Student: What are we starting from, and how does it sit?

The target, a DUF7662 domain-containing protein from an unclassified Paenibacillus: MFKFENISRVLQLTDNNQATLKIEHLNELVKEIDPDGFPNSAYDKSWRTWWSNNKSSPKRQCHAWLSVGWQTDVSKSKQGEYITFIRE

The starting 72-residue minibinder: SPDAIARVELLAKIVATIVRLVRRGEVTTRAEARRVGTEGASRVPNPRVGRKVVQKALKILREHQAEEAAAQ

Modelled complex:
Amino acid sequence: MFKFENISRVLQLTDNNQATLKIEHLNELVKEIDPDGFPNSAYDKSWRTWWSNNKSSPKRQCHAWLSVGWQTDVSKSKQGEYITFIRE
Amino acid sequence: SPDAIARVELLAKIVATIVRLVRRGEVTTRAEARRVGTEGASRVPNPRVGRKVVQKALKILREHQAEEAAAQ
């Protein structure tokens, strides 16, 4: 099971084109599959890169939201607090 | 909008609960998955989204069963 699959599941349920979620709640979703949750880089000074839409590897977390037609928007997100997802 | 944010947070809690119950073996049948999905859907004001919650609960169960079968 892909560690971040529950993020895909939630984004597929909403009928909005923007979704803002607390990182704490995203982490609890991930922990239902992988108890380790998010790495430190999801929270620390590298958080913008961690949450980015970069497809450099097929195992990167961004495939959880990109695969279902969503993107993160870090300009509408806050380190350690919440992430905003958008779709067209 | 605060209402849209509250709705997505509710969906996240519903999904987390369903996944937990399925992975703990507390929900093991389609009928049980439909019941927990229907309970989650009853908390969702938009009936289109509620129907998707029920279908998602059924899919979560099927995916878990397939994952378990592949592990054997």
């Amino acid at each position: 099971m892909f560690k971040f699959e529950n993020i895909s599941r939630v984004l597929q349920l909403t009928d909005n084109n923007q979704a803002t979620l607390k990182i704490e709640h995203l982490n609890e979703l991930v922990k239902e599959i992988d108890p380790d949750g998010f790495p430190n880089s999801a929270y620390d000074k590298s958080w913008r890169t961690w949450w980015s839409n970069n497809k450099s590897s097929p195992k990167r977390q961004c495939h959880a939201w990109l695969s279902v037609g969503w993107q993160t928007d870090v300009s509408k997100s806050k380190q350690g607090e919440y992430i905003t997802f958008i779709r067209e | 909008s605060p209402d849209a944010i509250a709705r997505v947070e509710l969906l996240a809690k519903i999904v987390a609960t369903i996944v937990r119950l399925v992975r703990r073996g507390e929900v093991t049948t389609r009928a049980e998955a439909r019941r927990v999905g229907t309970e989650g859907a009853s908390r969702v004001p938009n009936p289109r989204v509620g129907r998707k919650v029920v279908q998602k609960a059924l899919k979560i169960l099927r995916e878990h069963q397939a994952e378990e079968a592949a592990a054997q």

Tutor: Binder helix 1 lies across target Val10, Leu13, Leu21 and Leu29, with polar contacts to target His25 and Glu32. Helix 3 follows target Arg9, Gln12 and Leu13. All structures and binding effects here are computed, however believable, and none is measured. Each step mutates the template, meaning the best design so far.

Student: What does p.Leu11His/p.Val19His/p.Lys52Met do?

Tutor: It is predicted to be very harmful, leaving no reliable pose. Binder Leu11 had rested against target Leu13 and Thr14, Val19 against target Glu32, and Lys52 had hydrogen-bonded to the target backbone at Gln12 and Leu13. Methionine cannot make those bonds, though the histidines may share the blame.

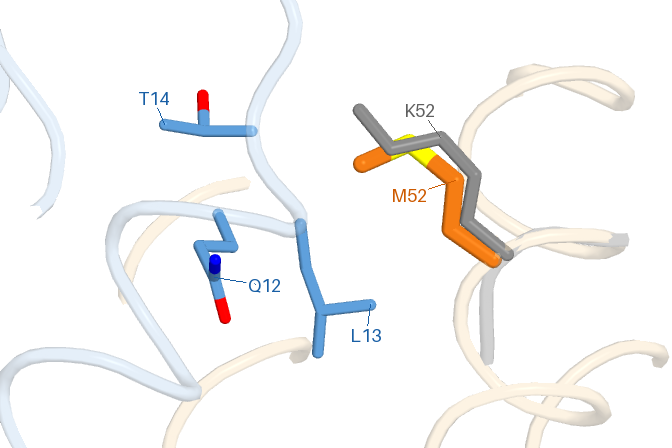
p.Lys52Met overlaid on the earlier pose near target Gln12, Leu13 and Thr14, with the old side chain gray, the new orange and target residues blue. Here and below, any dashes link polar atoms that lie close in one sampled model; a bond that most other predictions lack is treated as absent in the text.

Student: And p.Arg23Ala/p.Val49Leu?

Tutor: A large predicted loss, with the placement uncertain. Alanine cannot replace binder Arg23's hydrogen bond to the backbone of target Glu32, and leucine may crowd the spot where Val49 met target Asp15.

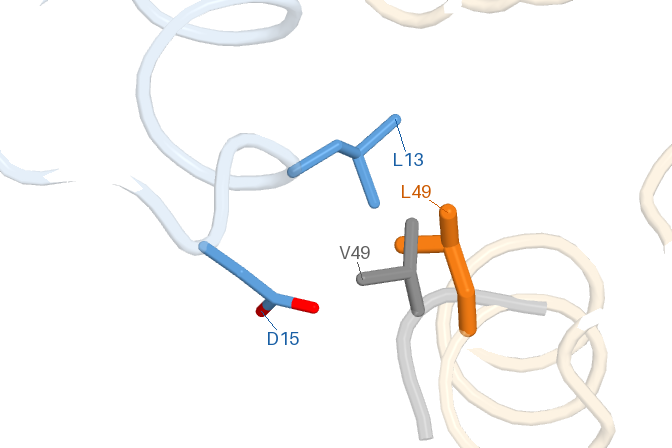
p.Val49Leu near target Leu13 and Asp15.

Student: What about p.Val19Ala/p.Val49Leu/p.Glu67Lys?

Tutor: It scores far below the template and finds no convincing pose. The mutations disturb contacts with target Glu32, Asp15 and Met1, respectively. Binder Leu49 recurs, but never alone, so it remains only a suspect.

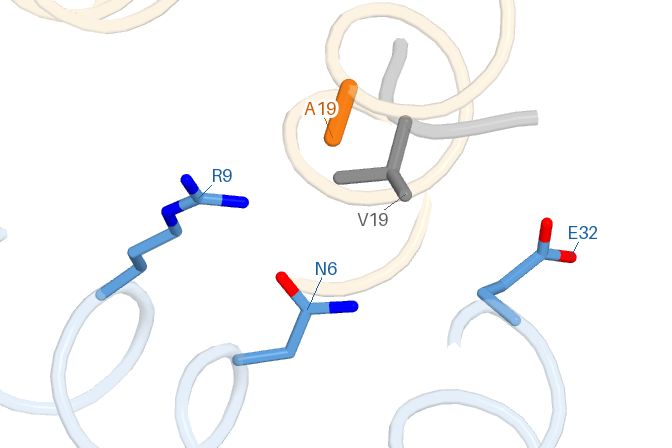
p.Val19Ala near target Asn6, Arg9 and Glu32.

Student: How does p.Lys13Ser/p.Glu63Trp fare?

Tutor: It is predicted to bind far more weakly, without a dependable pose. Binder Lys13 only grazed target His25, while Glu63 formed a salt bridge with target Arg9. A bulky, uncharged ring may fit poorly there.

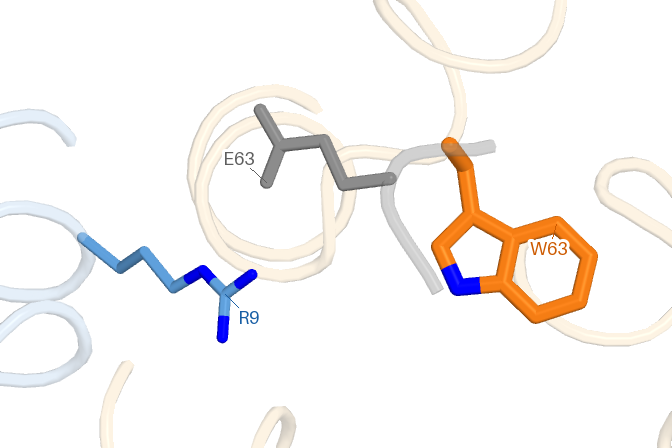
p.Glu63Trp overlaid on the earlier pose beside target Arg9.

Student: And p.Lys59Arg/p.Glu63Lys, both in helix 3?

Tutor: A predicted gain, and this becomes the template. Binder Glu63 had paired with target Arg9 but sat near the like-charged target Glu5. Lys63 bridges to that glutamate instead and touches target Met1, perhaps relieving repulsion. Binder Glu67 loses its hydrogen bond to Met1, and position 59 has no stable contact before or after.

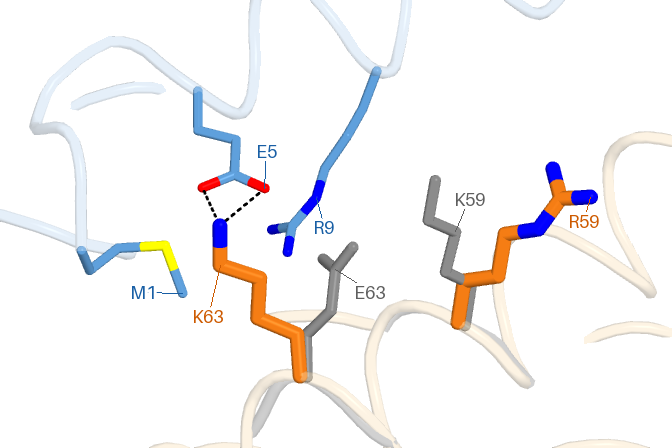
p.Glu63Lys and p.Lys59Arg with target Met1, Glu5 and Arg9.

Student: What happens with p.Glu9Arg/p.Leu11Val?

Tutor: The pair is predicted to be very harmful, and no trustworthy pose emerges. Binder Glu9 had lain against target Leu21 and hydrogen-bonded to target His25 and the Lys22 backbone. Arginine cannot accept hydrogen bonds as a carboxylate does, and valine may fall short of target Leu13 and Thr14.

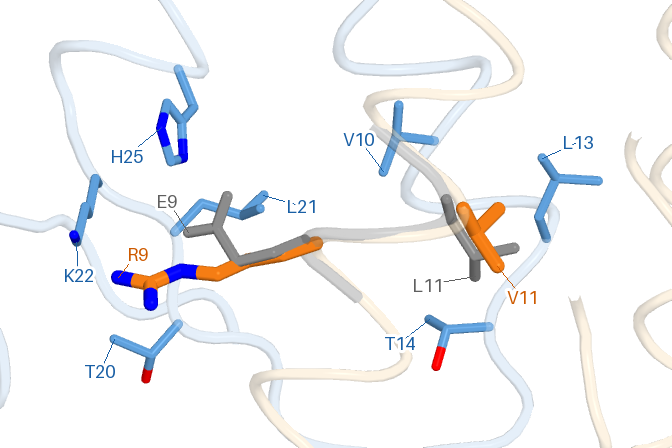
p.Glu9Arg and p.Leu11Val overlaid on the earlier pose near target Leu13, Thr14, Lys22 and His25.

Student: And p.Ala16Glu/p.Ile60Thr?

Tutor: It scores far below the template, with its position unresolved. Binder Ala16 lay at the edge of target Leu29 and Glu32, where a new acid could be repelled. Threonine also offers less nonpolar surface than Ile60 did to target Arg9.

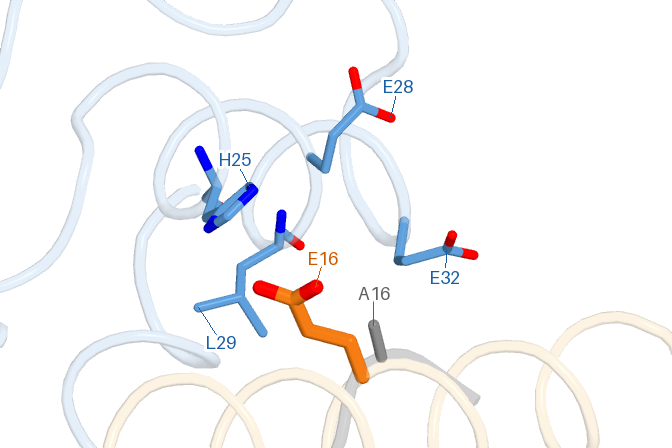
p.Ala16Glu overlaid on the earlier pose near target Glu28, Leu29 and Glu32.

Student: What of p.Arg23Glu/p.Asn46Val?

Tutor: A large predicted loss, lacking a credible pose. Neither replacement can donate the original hydrogen bond, from binder Arg23 to the target Glu32 backbone or from loop residue Asn46 to target Asp15.

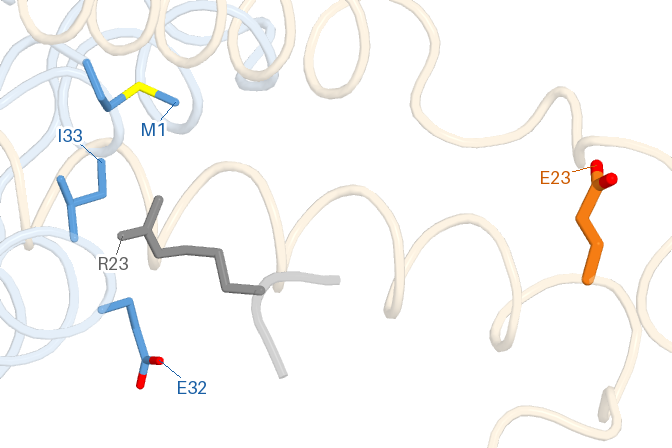
p.Arg23Glu overlaid on the earlier pose near target Glu32 and Ile33.

Student: How about p.Glu9Arg/p.Glu67Met?

Tutor: It is predicted to bind much more weakly, again with no settled pose. Binder Glu67 was only resting against target Met1, so losing Glu9's hydrogen bonds seems the likelier cause, though that mutation is not isolated.

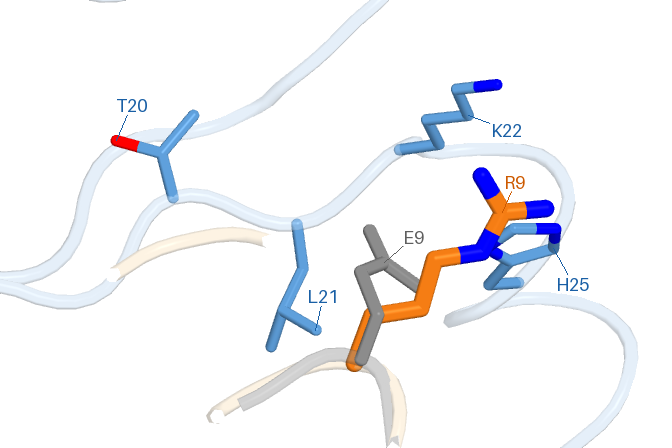
p.Glu9Arg overlaid on the earlier pose near target Leu21, Lys22 and His25.

Student: And p.Ile5Asp/p.Lys56Met/p.Lys63Glu?

Tutor: This is predicted to be helpful, and all three carry forward. Binder Ile5 hardly reached target Thr20, whereas Asp5 hydrogen-bonds to its backbone. Met56 gives up lysine's bond to target Gln12 but stays against target Arg9 and Leu13, without a positive charge beside that arginine.

Binder Glu63 trades the bridge to target Glu5 for its original one to Arg9. Binder Arg59 now pairs with target Glu5 and bonds to Gln12, despite lying near Arg9. Both target charges thus have partners, which may explain the gain, but no single mutation can be credited.

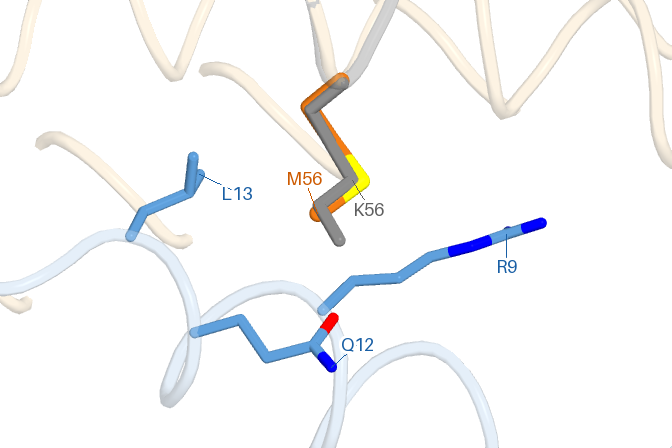
p.Lys56Met with target Arg9, Gln12 and Leu13.

Student: What does p.Lys52Arg/p.Arg59Glu do?

Tutor: It is predicted to be harmless, scoring about level, so the template stays. Binder Lys52 by now also bridges to target Asp15. Arg52 keeps that bridge and the backbone bond to target Leu13, but not the one to Gln12. Glu59 drops Arg59's contacts, including the repulsive one, while binder Ala4 gains a backbone bond to target Asn16. These changes may offset each other.

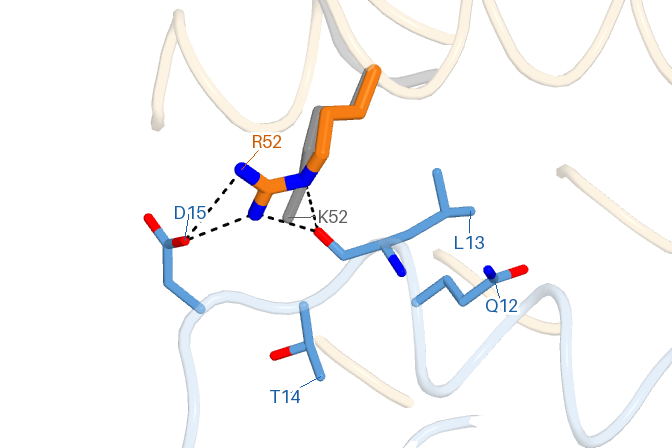
p.Lys52Arg with target Gln12, Leu13 and Asp15.

Student: And p.Ala16Phe/p.Lys52Ala/p.Ile60Glu?

Tutor: A large predicted loss. Binder Phe16 reaches target Glu28, Leu29 and Glu32, Glu60 bridges to target Arg9, and the Ala4 bond reappears. But Ala52 loses lysine's hydrogen bonds and salt bridge, while binder Ala12, Val19 and Arg59 lose contacts with target Leu29, Glu32 and Glu5, respectively. The new contacts apparently cannot compensate.

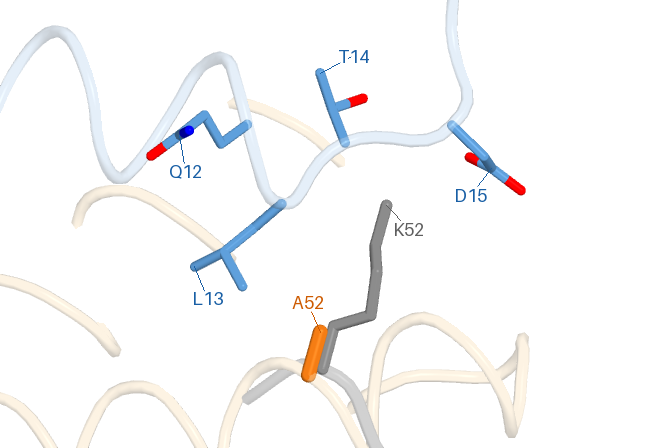
p.Lys52Ala near target Gln12, Leu13 and Asp15.

Student: What about p.Val8Met/p.Glu9Tyr/p.Val15Trp, all in helix 1?

Tutor: It scores far below the template, and the pose moves. Binder Met8 adds target Val10 and Thr14 to valine's contacts with Ala19 and Leu21. However, Tyr9 loses glutamate's hydrogen bonds, and Trp15 leaves target Val10 and Leu29. Binder Asp5 picks up bonds to target Lys22 and His25, but Val19 and Arg20 no longer lie against target Glu32. The added bulk probably displaces the helix.

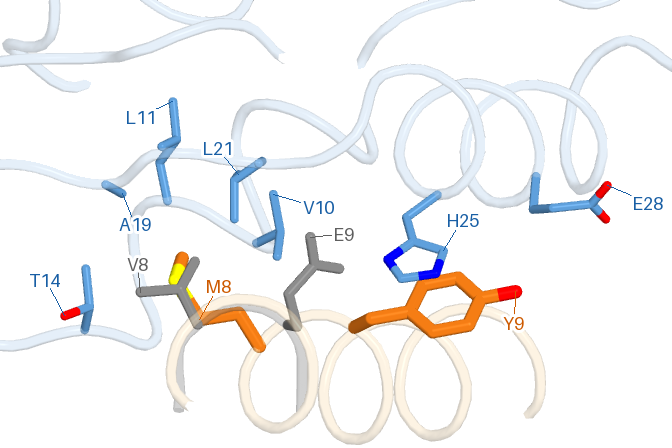
p.Val8Met and p.Glu9Tyr with target Val10, Ala19, Leu21 and His25.

Student: And p.Glu9Pro/p.Lys52Glu/p.Arg59Ala?

Tutor: It is predicted to be very harmful. Binder Pro9 touches target His25 without hydrogen bonding and may distort helix 1, where Val8, Leu11 and Ala12 each lose a contact. Glu52 forfeits lysine's backbone bonds and bridge to target Asp15, and Ala59 contacts nothing consistently.

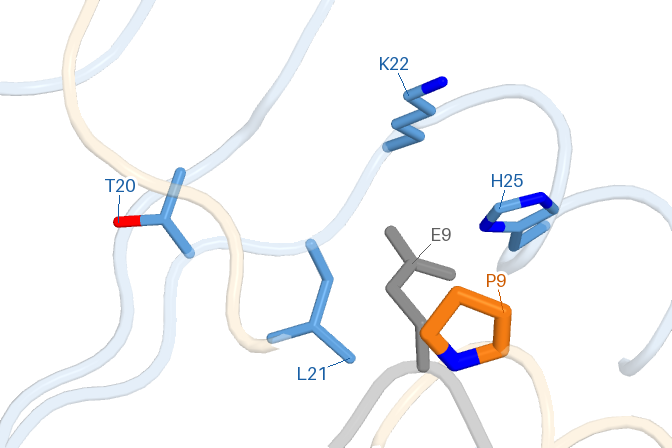
p.Glu9Pro near target Leu21, Lys22 and His25.

Student: How does p.Ala12Gln/p.Arg20His/p.Ile60Asn fare?

Tutor: It is predicted to bind far more weakly. Binder Gln12 still meets target Val10 and Leu29, but its size may lift the helix, since binder Glu9 loses target Leu21 and Lys22. His20 replaces a salt bridge to target Glu32 with a hydrogen bond, and Asn60 only brushes target Arg9.

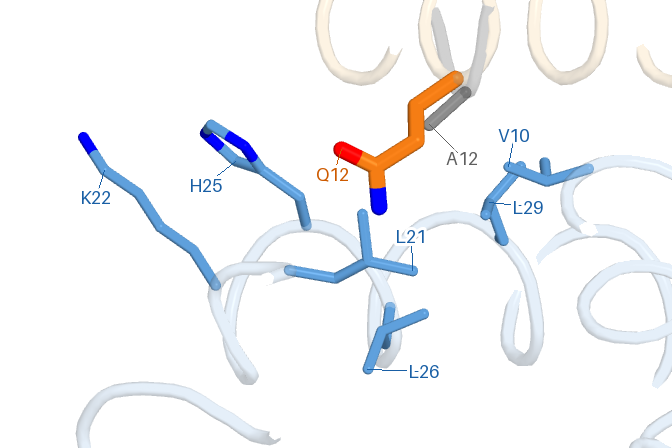
p.Ala12Gln among target Val10, Leu21, His25 and Leu29.

Student: And p.Glu9Asp/p.Arg23His/p.Arg48Lys?

Tutor: A predicted loss, plain but not large. Binder Asp9 keeps the bond to target His25 but seems too short for target Leu21 and the Lys22 backbone. His23 preserves the bond to the target Glu32 backbone, while Lys48 loses the bridge Arg48 made to target Asp15.

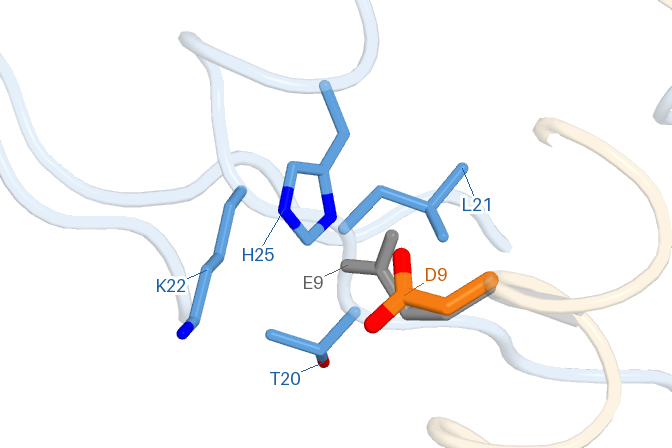
p.Glu9Asp near target Leu21, Lys22 and His25.

Student: Which design is best overall?

Tutor: The template from step ten, which carries p.Ile5Asp/p.Lys56Met/p.Lys59Arg. It scores far above the start, with a confidently predicted interface.

Its sequence: SPDADARVELLAKIVATIVRLVRRGEVTTRAEARRVGTEGASRVPNPRVGRKVVQMALRILREHQAEEAAAQ

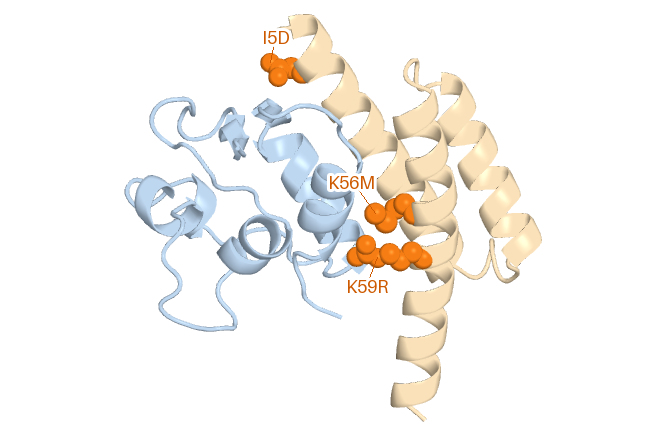
The final complex, with the target pale blue, the binder pale orange and side chains that differ from the start as orange spheres.

Student: So what does this target want from a binder?

Tutor: Mutations always came in groups, so these preferences are inferences. The predictions favor compact nonpolar residues at binder 8, 12 and 15 against target Val10, Leu21 and Leu29, with Leu11, Val53 and Met56 around target Leu13. They favor acids at binder 5 and 9 for the target strand's backbone, with Glu9 also reaching target His25. Target Glu32 suits binder Arg20 and a hydrogen-bond donor at 23, while target Asp15 suits binder Asn46, Arg48 and lysine or arginine at 52. Binder Ile60 and Glu63 accompany target Arg9, and Arg59 can pair with target Glu5, though it appears replaceable.

The predictions argue against crowding helix 1's contact face, replacing binder Glu9, removing the positive charge at 52 or making 60 polar.